Mutations in a nanobody designed against an S24 family peptidase

The target was an S24 family peptidase from Gammaproteobacteria, possibly a single domain of the full protein. The site combined strands and loops with a helical edge.

Target sequence: MPILSYVQAGQWREMCEQATAFDGSLEYVAAGVSVGSCAFGLWVRGNSMEPDFKEGDLLIVDPDEAPKAGDFVIAKNGSEEATFKKYRSRGEYDDGRPRFELVPLNDDHETLSTDQTHIAIIGVVVEHRRILKRG

Starting nanobody sequence: QVQLVESGGGLVRPGGSLRLSCAASGSISGFYSMGWYRQAPGKQRELVARINVFGKTNYADSVKGRFTISRDNAKNAVYLQMNSLKPEDTAVYYCNAIDAYDIDLIYWGQGTQVTVSS

The predicted pose of the binder on its target:
Amino acid sequence: MPILSYVQAGQWREMCEQATAFDGSLEYVAAGVSVGSCAFGLWVRGNSMEPDFKEGDLLIVDPDEAPKAGDFVIAKNGSEEATFKKYRSRGEYDDGRPRFELVPLNDDHETLSTDQTHIAIIGVVVEHRRILKRG
Amino acid sequence: QVQLVESGGGLVRPGGSLRLSCAASGSISGFYSMGWYRQAPGKQRELVARINVFGKTNYADSVKGRFTISRDNAKNAVYLQMNSLKPEDTAVYYCNAIDAYDIDLIYWGQGTQVTVSS
């Protein structure tokens, strides 16, 4: 599966659904678990998910996985770039739409809520790898 | 684009049964929720049954015990088993789905007629 930038991840659902490729060559990685055909890799960036996730860790993300309470997700909240956060369920609205929050593990960062902003889930993190040594 | 295609409607006598089916095409994405609404002439569209991705169901009081909703995630399909049908169940039945990723994306089918009469 391709390793994407955060901008590419923000476009990925549409690109994969349309079978459209990004320009240039992509780095590729194998998943350690079974994943859907639109799965992708993403390097952790920044510190919003510390201490559990550190910059330079690898995430394997599956767009076909439905988020559950406590899952980690890649989402888009009006920016062209995706973001990596914890999914916190708050039940459902009266019309059956899911109500949830995007929660940073680092409490110096803000929680986003579906009550306050539009949020689209890109995929669920199904594998986390920490790279300790590269030869 | 996502398209929802209903089938299984028709004419049935009171006390009879029908099974509605709805299948999604044009997307490889999943849905958070799939379900059925209905609209009789001169009335507002109303929820009949809804099932979310985790299997949690919601039924209108008027259909509890008679209708059963189920879904097949692999086929992106939802089914409504309608037993003990009454003339009051006569309506156009619409398939509905809520996108798993963008909760403001709500999809509707064209509808299938269900008529319960002697």

All structures were models, and effects on binding were predicted from them rather than measured. Numbering is sequential along each chain, not by an antibody scheme. Each candidate was compared with its parent sequence, the best design up to that point.

The first candidate changed serine 29 to arginine in CDR1 and leucine 105 to isoleucine in CDR3. Ser29 had grazed target Arg13, while Leu105 had no stable contact. The candidate ranked better, and both mutations were kept. Arg29 lay against target Arg13 and Glu17, and Ile105 remained unengaged. The acidic Glu17 may have offset repulsion between the arginines, although neither mutation was tested alone.

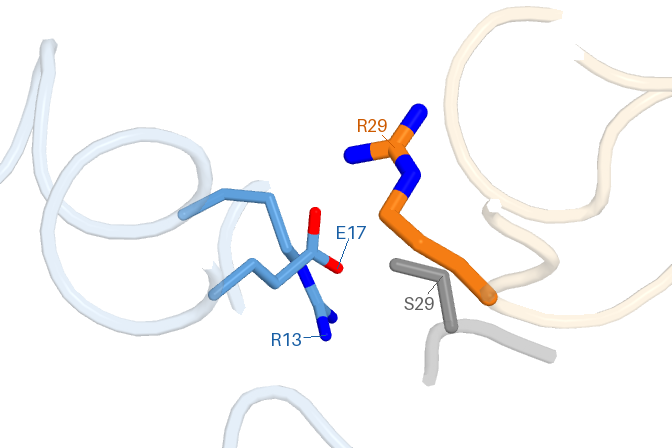
Serine 29 to arginine near target Arg13 and Glu17, with the old side chain gray, the new one orange and target residues blue. The close-ups each come from a single predicted structure, whose polar contacts are dashed; the text follows the consensus of the predictions, so the two can differ.

Next, isoleucine 106 to tryptophan replaced a CDR3 residue that only brushed target Arg97. Predicted binding was stronger, and the mutation was retained. Trp106 rested against target Asp95 and Arg97, and binder Arg50 also packed against Asp95. The broad indole ring probably covered surface that isoleucine could not reach.

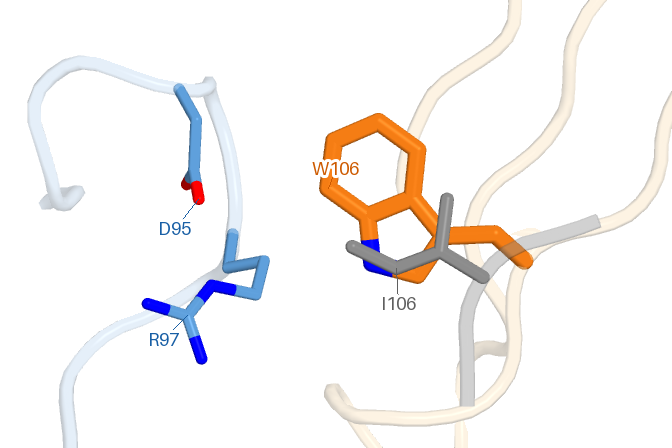
Isoleucine 106 to tryptophan beside target Asp95 and Arg97.

Aspartate 104 to histidine altered a CDR3 residue that formed a salt bridge with target Arg97 and touched target His118. This candidate ranked higher and became the parent sequence. His104 kept the His118 contact but lost the salt bridge, so the contacts did not explain the gain.

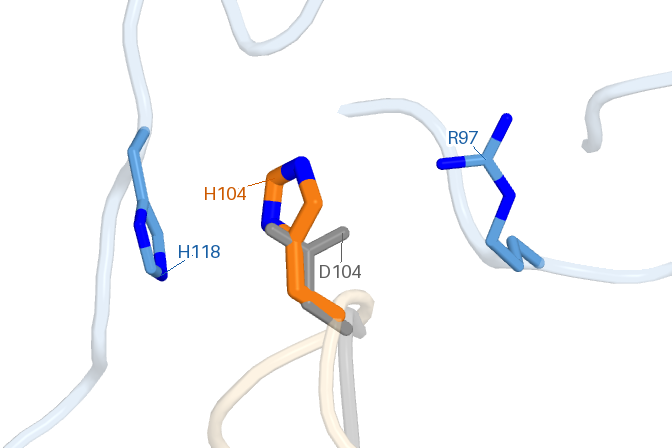
Aspartate 104 to histidine beside target Arg97 and His118.

Tyrosine 101 to leucine followed, also in CDR3. The tyrosine had hydrogen-bonded to the target backbone from Pro63 to Ala66 and packed against that loop, Pro67 and Ile121. Predicted binding was far weaker, and the candidate was dropped. Leu101 still touched Pro63 and Ile121 and kept a backbone hydrogen bond with the latter. Losing the bonds to the loop probably mattered in this background.

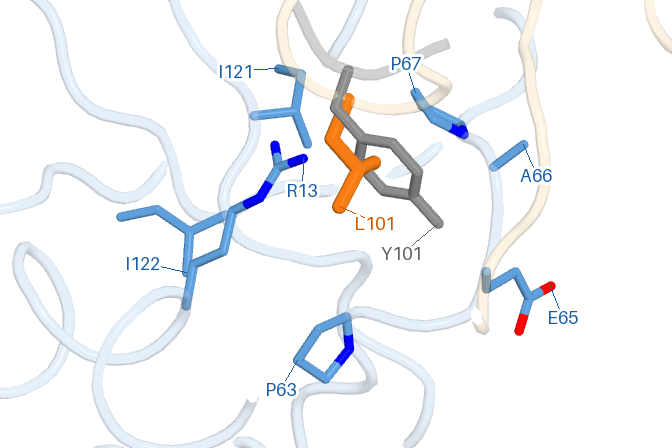
Tyrosine 101 to leucine among target Pro63, Glu65, Ala66, Pro67 and Ile121.

Tyrosine 101 to leucine was then paired with isoleucine 103 to tyrosine. Tyr101 held the same target loop, while Ile103, also in CDR3, touched target Arg97, Pro98 and Thr114. The pair ranked better, and both mutations were carried forward. Leu101 made the same reduced contacts as before, but Tyr103 met target Arg97, Pro98 and Phe100, and binder His104 gained a hydrogen bond to Arg97. Only Tyr103 distinguished this candidate from the preceding one, suggesting that its aromatic packing more than compensated for the loss at position 101.

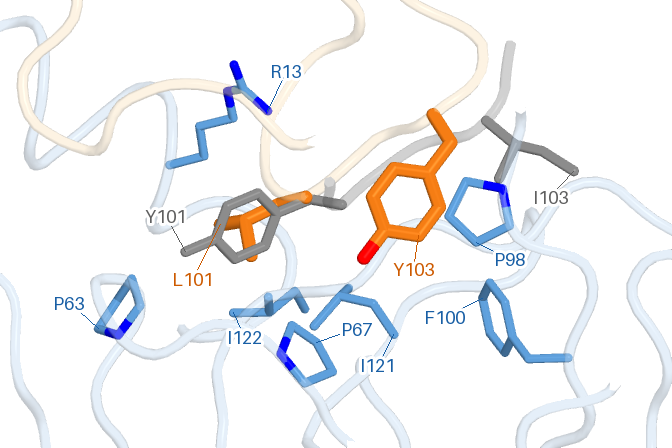
Tyrosine 101 to leucine and isoleucine 103 to tyrosine, with target Pro63, Pro98, Phe100 and Ile121.

Another candidate combined leucine 101 to phenylalanine with tryptophan 106 to leucine. Leu101 had contacted target Pro63 and Ile121, and Trp106 had covered target Asp95 and Arg97. It ranked far lower and was discarded. Phe101 packed against target Arg13 and Pro63, Leu106 had no lasting contact, and binder Arg29 lost a salt bridge to target Glu17. Removing the indole was a plausible cause, but the phenylalanine may have contributed.

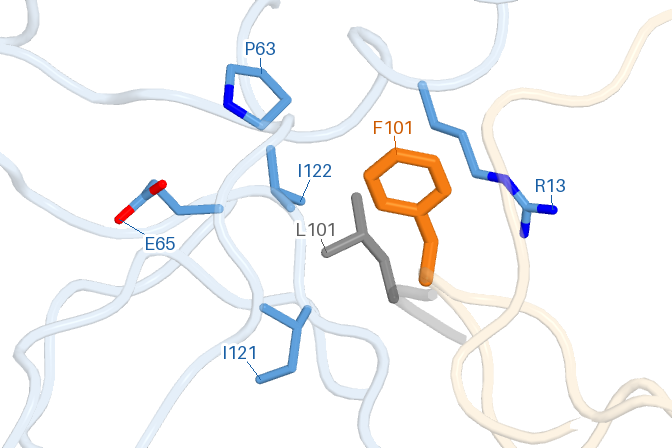
Leucine 101 to phenylalanine near target Arg13, Pro63 and Ile121.

In CDR1, tyrosine 32 to lysine replaced a residue that hydrogen-bonded to target Glu92 and lay against target Pro98. The result was expected to be a much weaker binder, so Tyr32 stayed. The complex could not be modelled reliably. A positive charge near Glu92 was apparently no substitute for the ring and its hydroxyl.

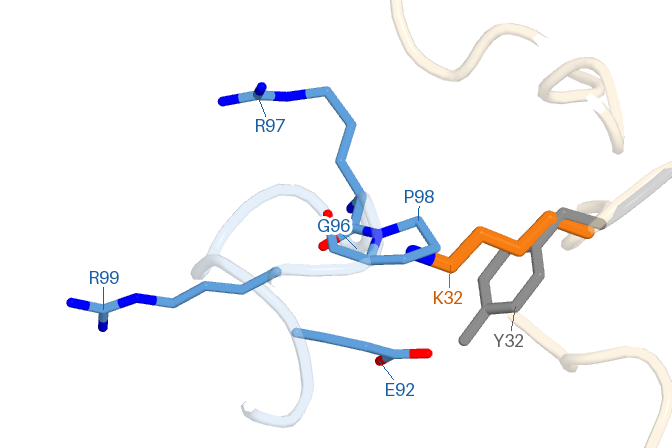
Tyrosine 32 to lysine, laid onto the parent pose near target Glu92 and Pro98.

Tyrosine 103 to aspartate changed the residue lying against target Arg97, Pro98 and Phe100. It ranked far worse and was not kept. Asp103 touched Arg97 and Pro98 but missed Phe100, and binder Lys56 lost a salt bridge to target Glu92. A short, charged side chain probably suited this partly hydrophobic patch poorly, despite the nearby arginine.

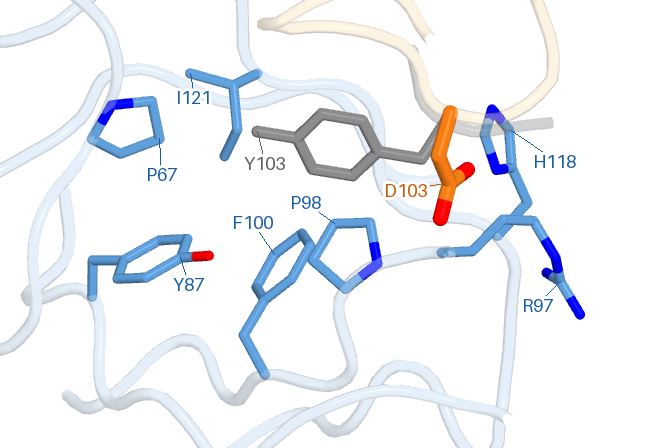
Tyrosine 103 to aspartate beside target Arg97, Pro98 and Phe100.

Tyrosine 32 to valine was tested with tyrosine 103 to phenylalanine. Both tyrosines had touched target Pro98, with Tyr32 also engaging target Glu92, and Tyr103 target Arg97 and Phe100. Predicted binding was much weaker, and the parent sequence stood. No dependable pose emerged. The result was consistent with a need for Tyr32, leaving the value of the Tyr103 hydroxyl unresolved.

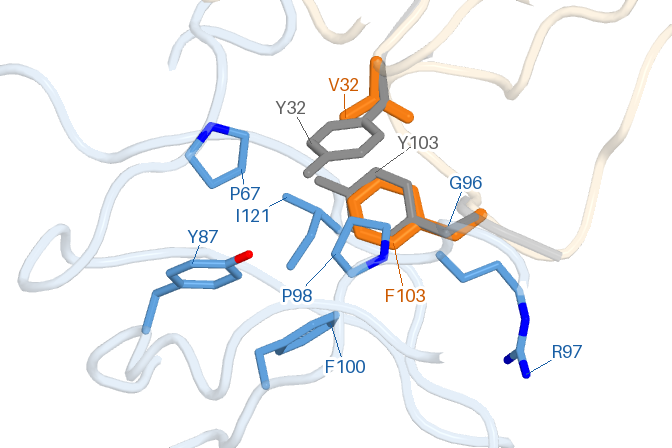
Tyrosine 32 to valine and tyrosine 103 to phenylalanine, laid onto the parent pose near target Arg97, Pro98 and Phe100.

The next candidate carried asparagine 52 to lysine in CDR2 and aspartate 102 to threonine in CDR3. Asn52 had hydrogen-bonded to target Glu92, while Asp102 had bonded to target His118 and touched target Ala120. The candidate ranked far lower and was set aside. Its placement on the target was uncertain, and disruption of either hydrogen bond could have been responsible.

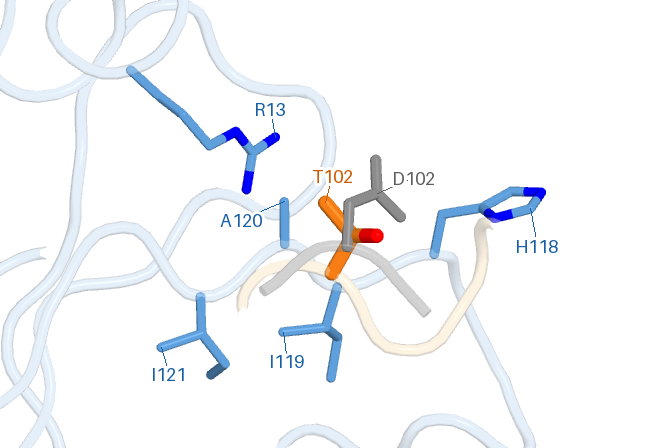
Aspartate 102 to threonine near target His118 and Ala120.

Asparagine 52 to tyrosine changed only that CDR2 partner of target Glu92. This candidate was expected to be a far weaker binder and was rejected. No trustworthy pose was obtained, but a bulky ring may not have fitted where the small amide had bonded.

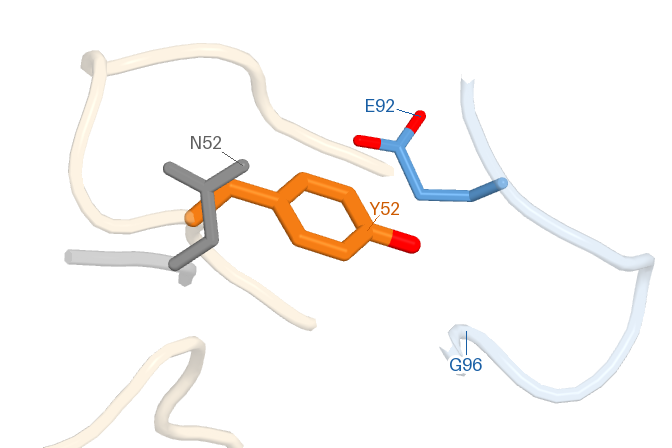
Asparagine 52 to tyrosine near target Glu92 and Gly96.

Tyrosine 103 to proline again replaced the ring contacting target Arg97, Pro98 and Phe100. It ranked worse, and tyrosine was retained. Pro103 kept the Arg97 and Pro98 contacts without reaching Phe100. Its nonpolar character may explain why the penalty was smaller than with aspartate.

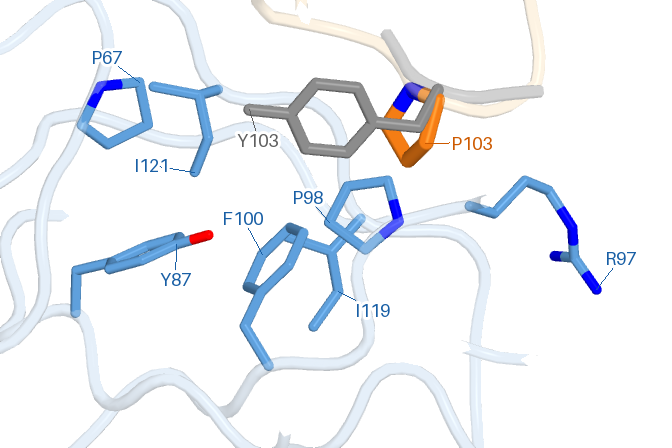
Tyrosine 103 to proline beside target Arg97, Pro98 and Phe100.

Tyrosine 103 to isoleucine and tryptophan 106 to valine together replaced two rings that touched target Arg97, the first also meeting Pro98 and Phe100 and the second Asp95. Predicted binding was far weaker, and neither was adopted. Ile103 reached target Arg97, Pro98, Phe100 and Thr114, but Val106 made no persistent contact and binder His104 lost its hydrogen bond to Arg97. Both the missing indole and the previously unfavorable pairing of Leu101 with Ile103 could have contributed.

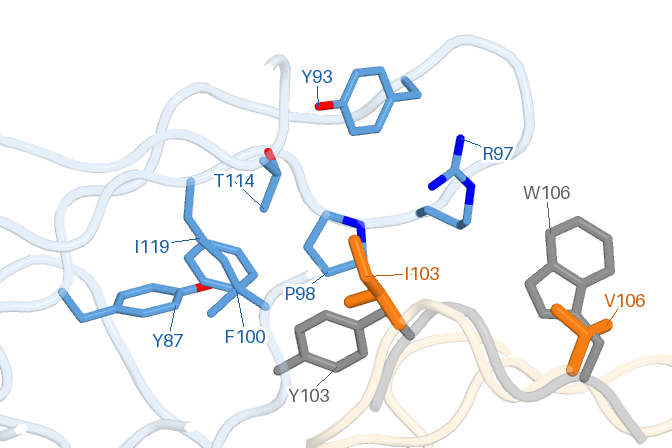
Tyrosine 103 to isoleucine and tryptophan 106 to valine, with target Arg97, Pro98, Phe100 and Thr114.

With tyrosine 103 to arginine, a basic residue took the position facing target Arg97, Pro98 and Phe100. The candidate ranked far worse, leaving the parent sequence unchanged. Repulsion from Arg97 was a possible reason, though the modelled complex was too uncertain to show it.

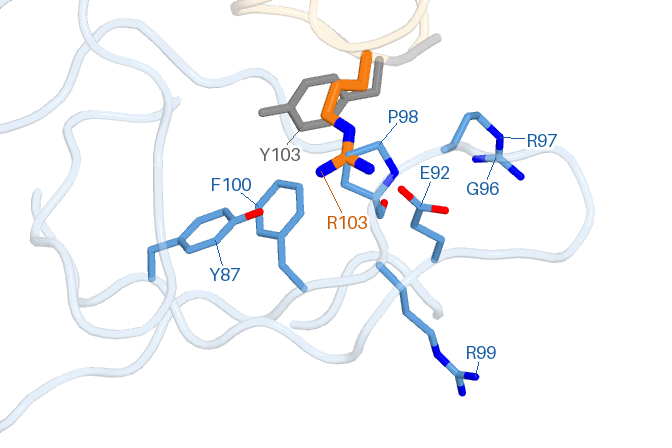
Tyrosine 103 to arginine, laid onto the parent pose near target Arg97, Pro98 and Phe100.

Asparagine 52 to leucine was combined with tyrosine 103 to leucine. Asn52 had bonded to target Glu92, and Tyr103 had covered target Arg97, Pro98 and Phe100. This pair ranked much lower and was dropped. It gave no reliable pose. Leucine offers neither a side-chain hydrogen bond nor an aromatic face, so either mutation may have been costly.

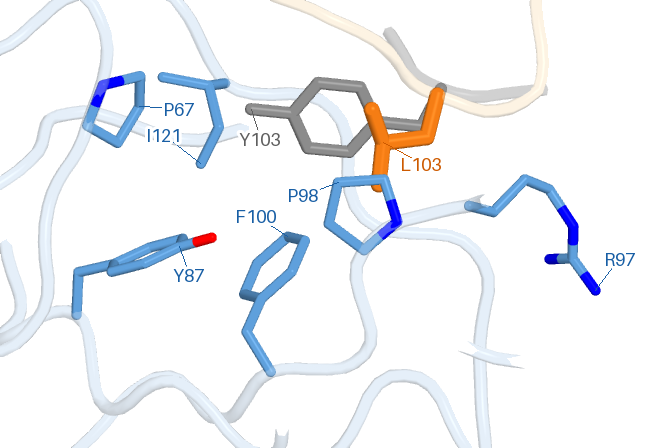
Tyrosine 103 to leucine, laid onto the parent pose near target Arg97, Pro98 and Phe100.

The best design overall was the fifth candidate, carrying Arg29, Leu101, Tyr103, His104, Ile105 and Trp106. It ranked far better than the starting nanobody, and its interface was predicted with confidence.

Final nanobody sequence: QVQLVESGGGLVRPGGSLRLSCAASGSIRGFYSMGWYRQAPGKQRELVARINVFGKTNYADSVKGRFTISRDNAKNAVYLQMNSLKPEDTAVYYCNAIDALDYHIWYWGQGTQVTVSS

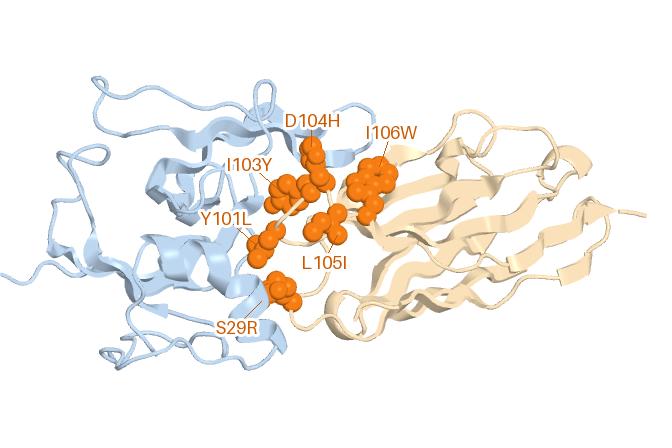
The final complex, with the target pale blue, the binder pale orange and side chains that differ from the start as orange spheres.

Overall, the predictions favored aromatic CDR3 side chains around target Arg97: tyrosine at binder position 103, reaching target Pro98 and Phe100, tryptophan at 106, reaching target Asp95, and histidine at 104, beside target His118. Binder position 101 supplied packing and a backbone hydrogen bond to target Ile121, with leucine faring well only alongside Tyr103. The predictions also favored keeping binder Tyr32 and Asn52 as neutral hydrogen-bond partners of target Glu92. Binder Arg29 paired with target Glu17 and Asp64, binder Arg50 with the target backbone at Asp94 and Asp95, and binder Asp102 with target His118, although their separate contributions were not tested. Changes to avoid, as modelled, were lysine at 32, tyrosine at 52, charged residues or proline at 103 and, less certainly, smaller aliphatic residues at 106.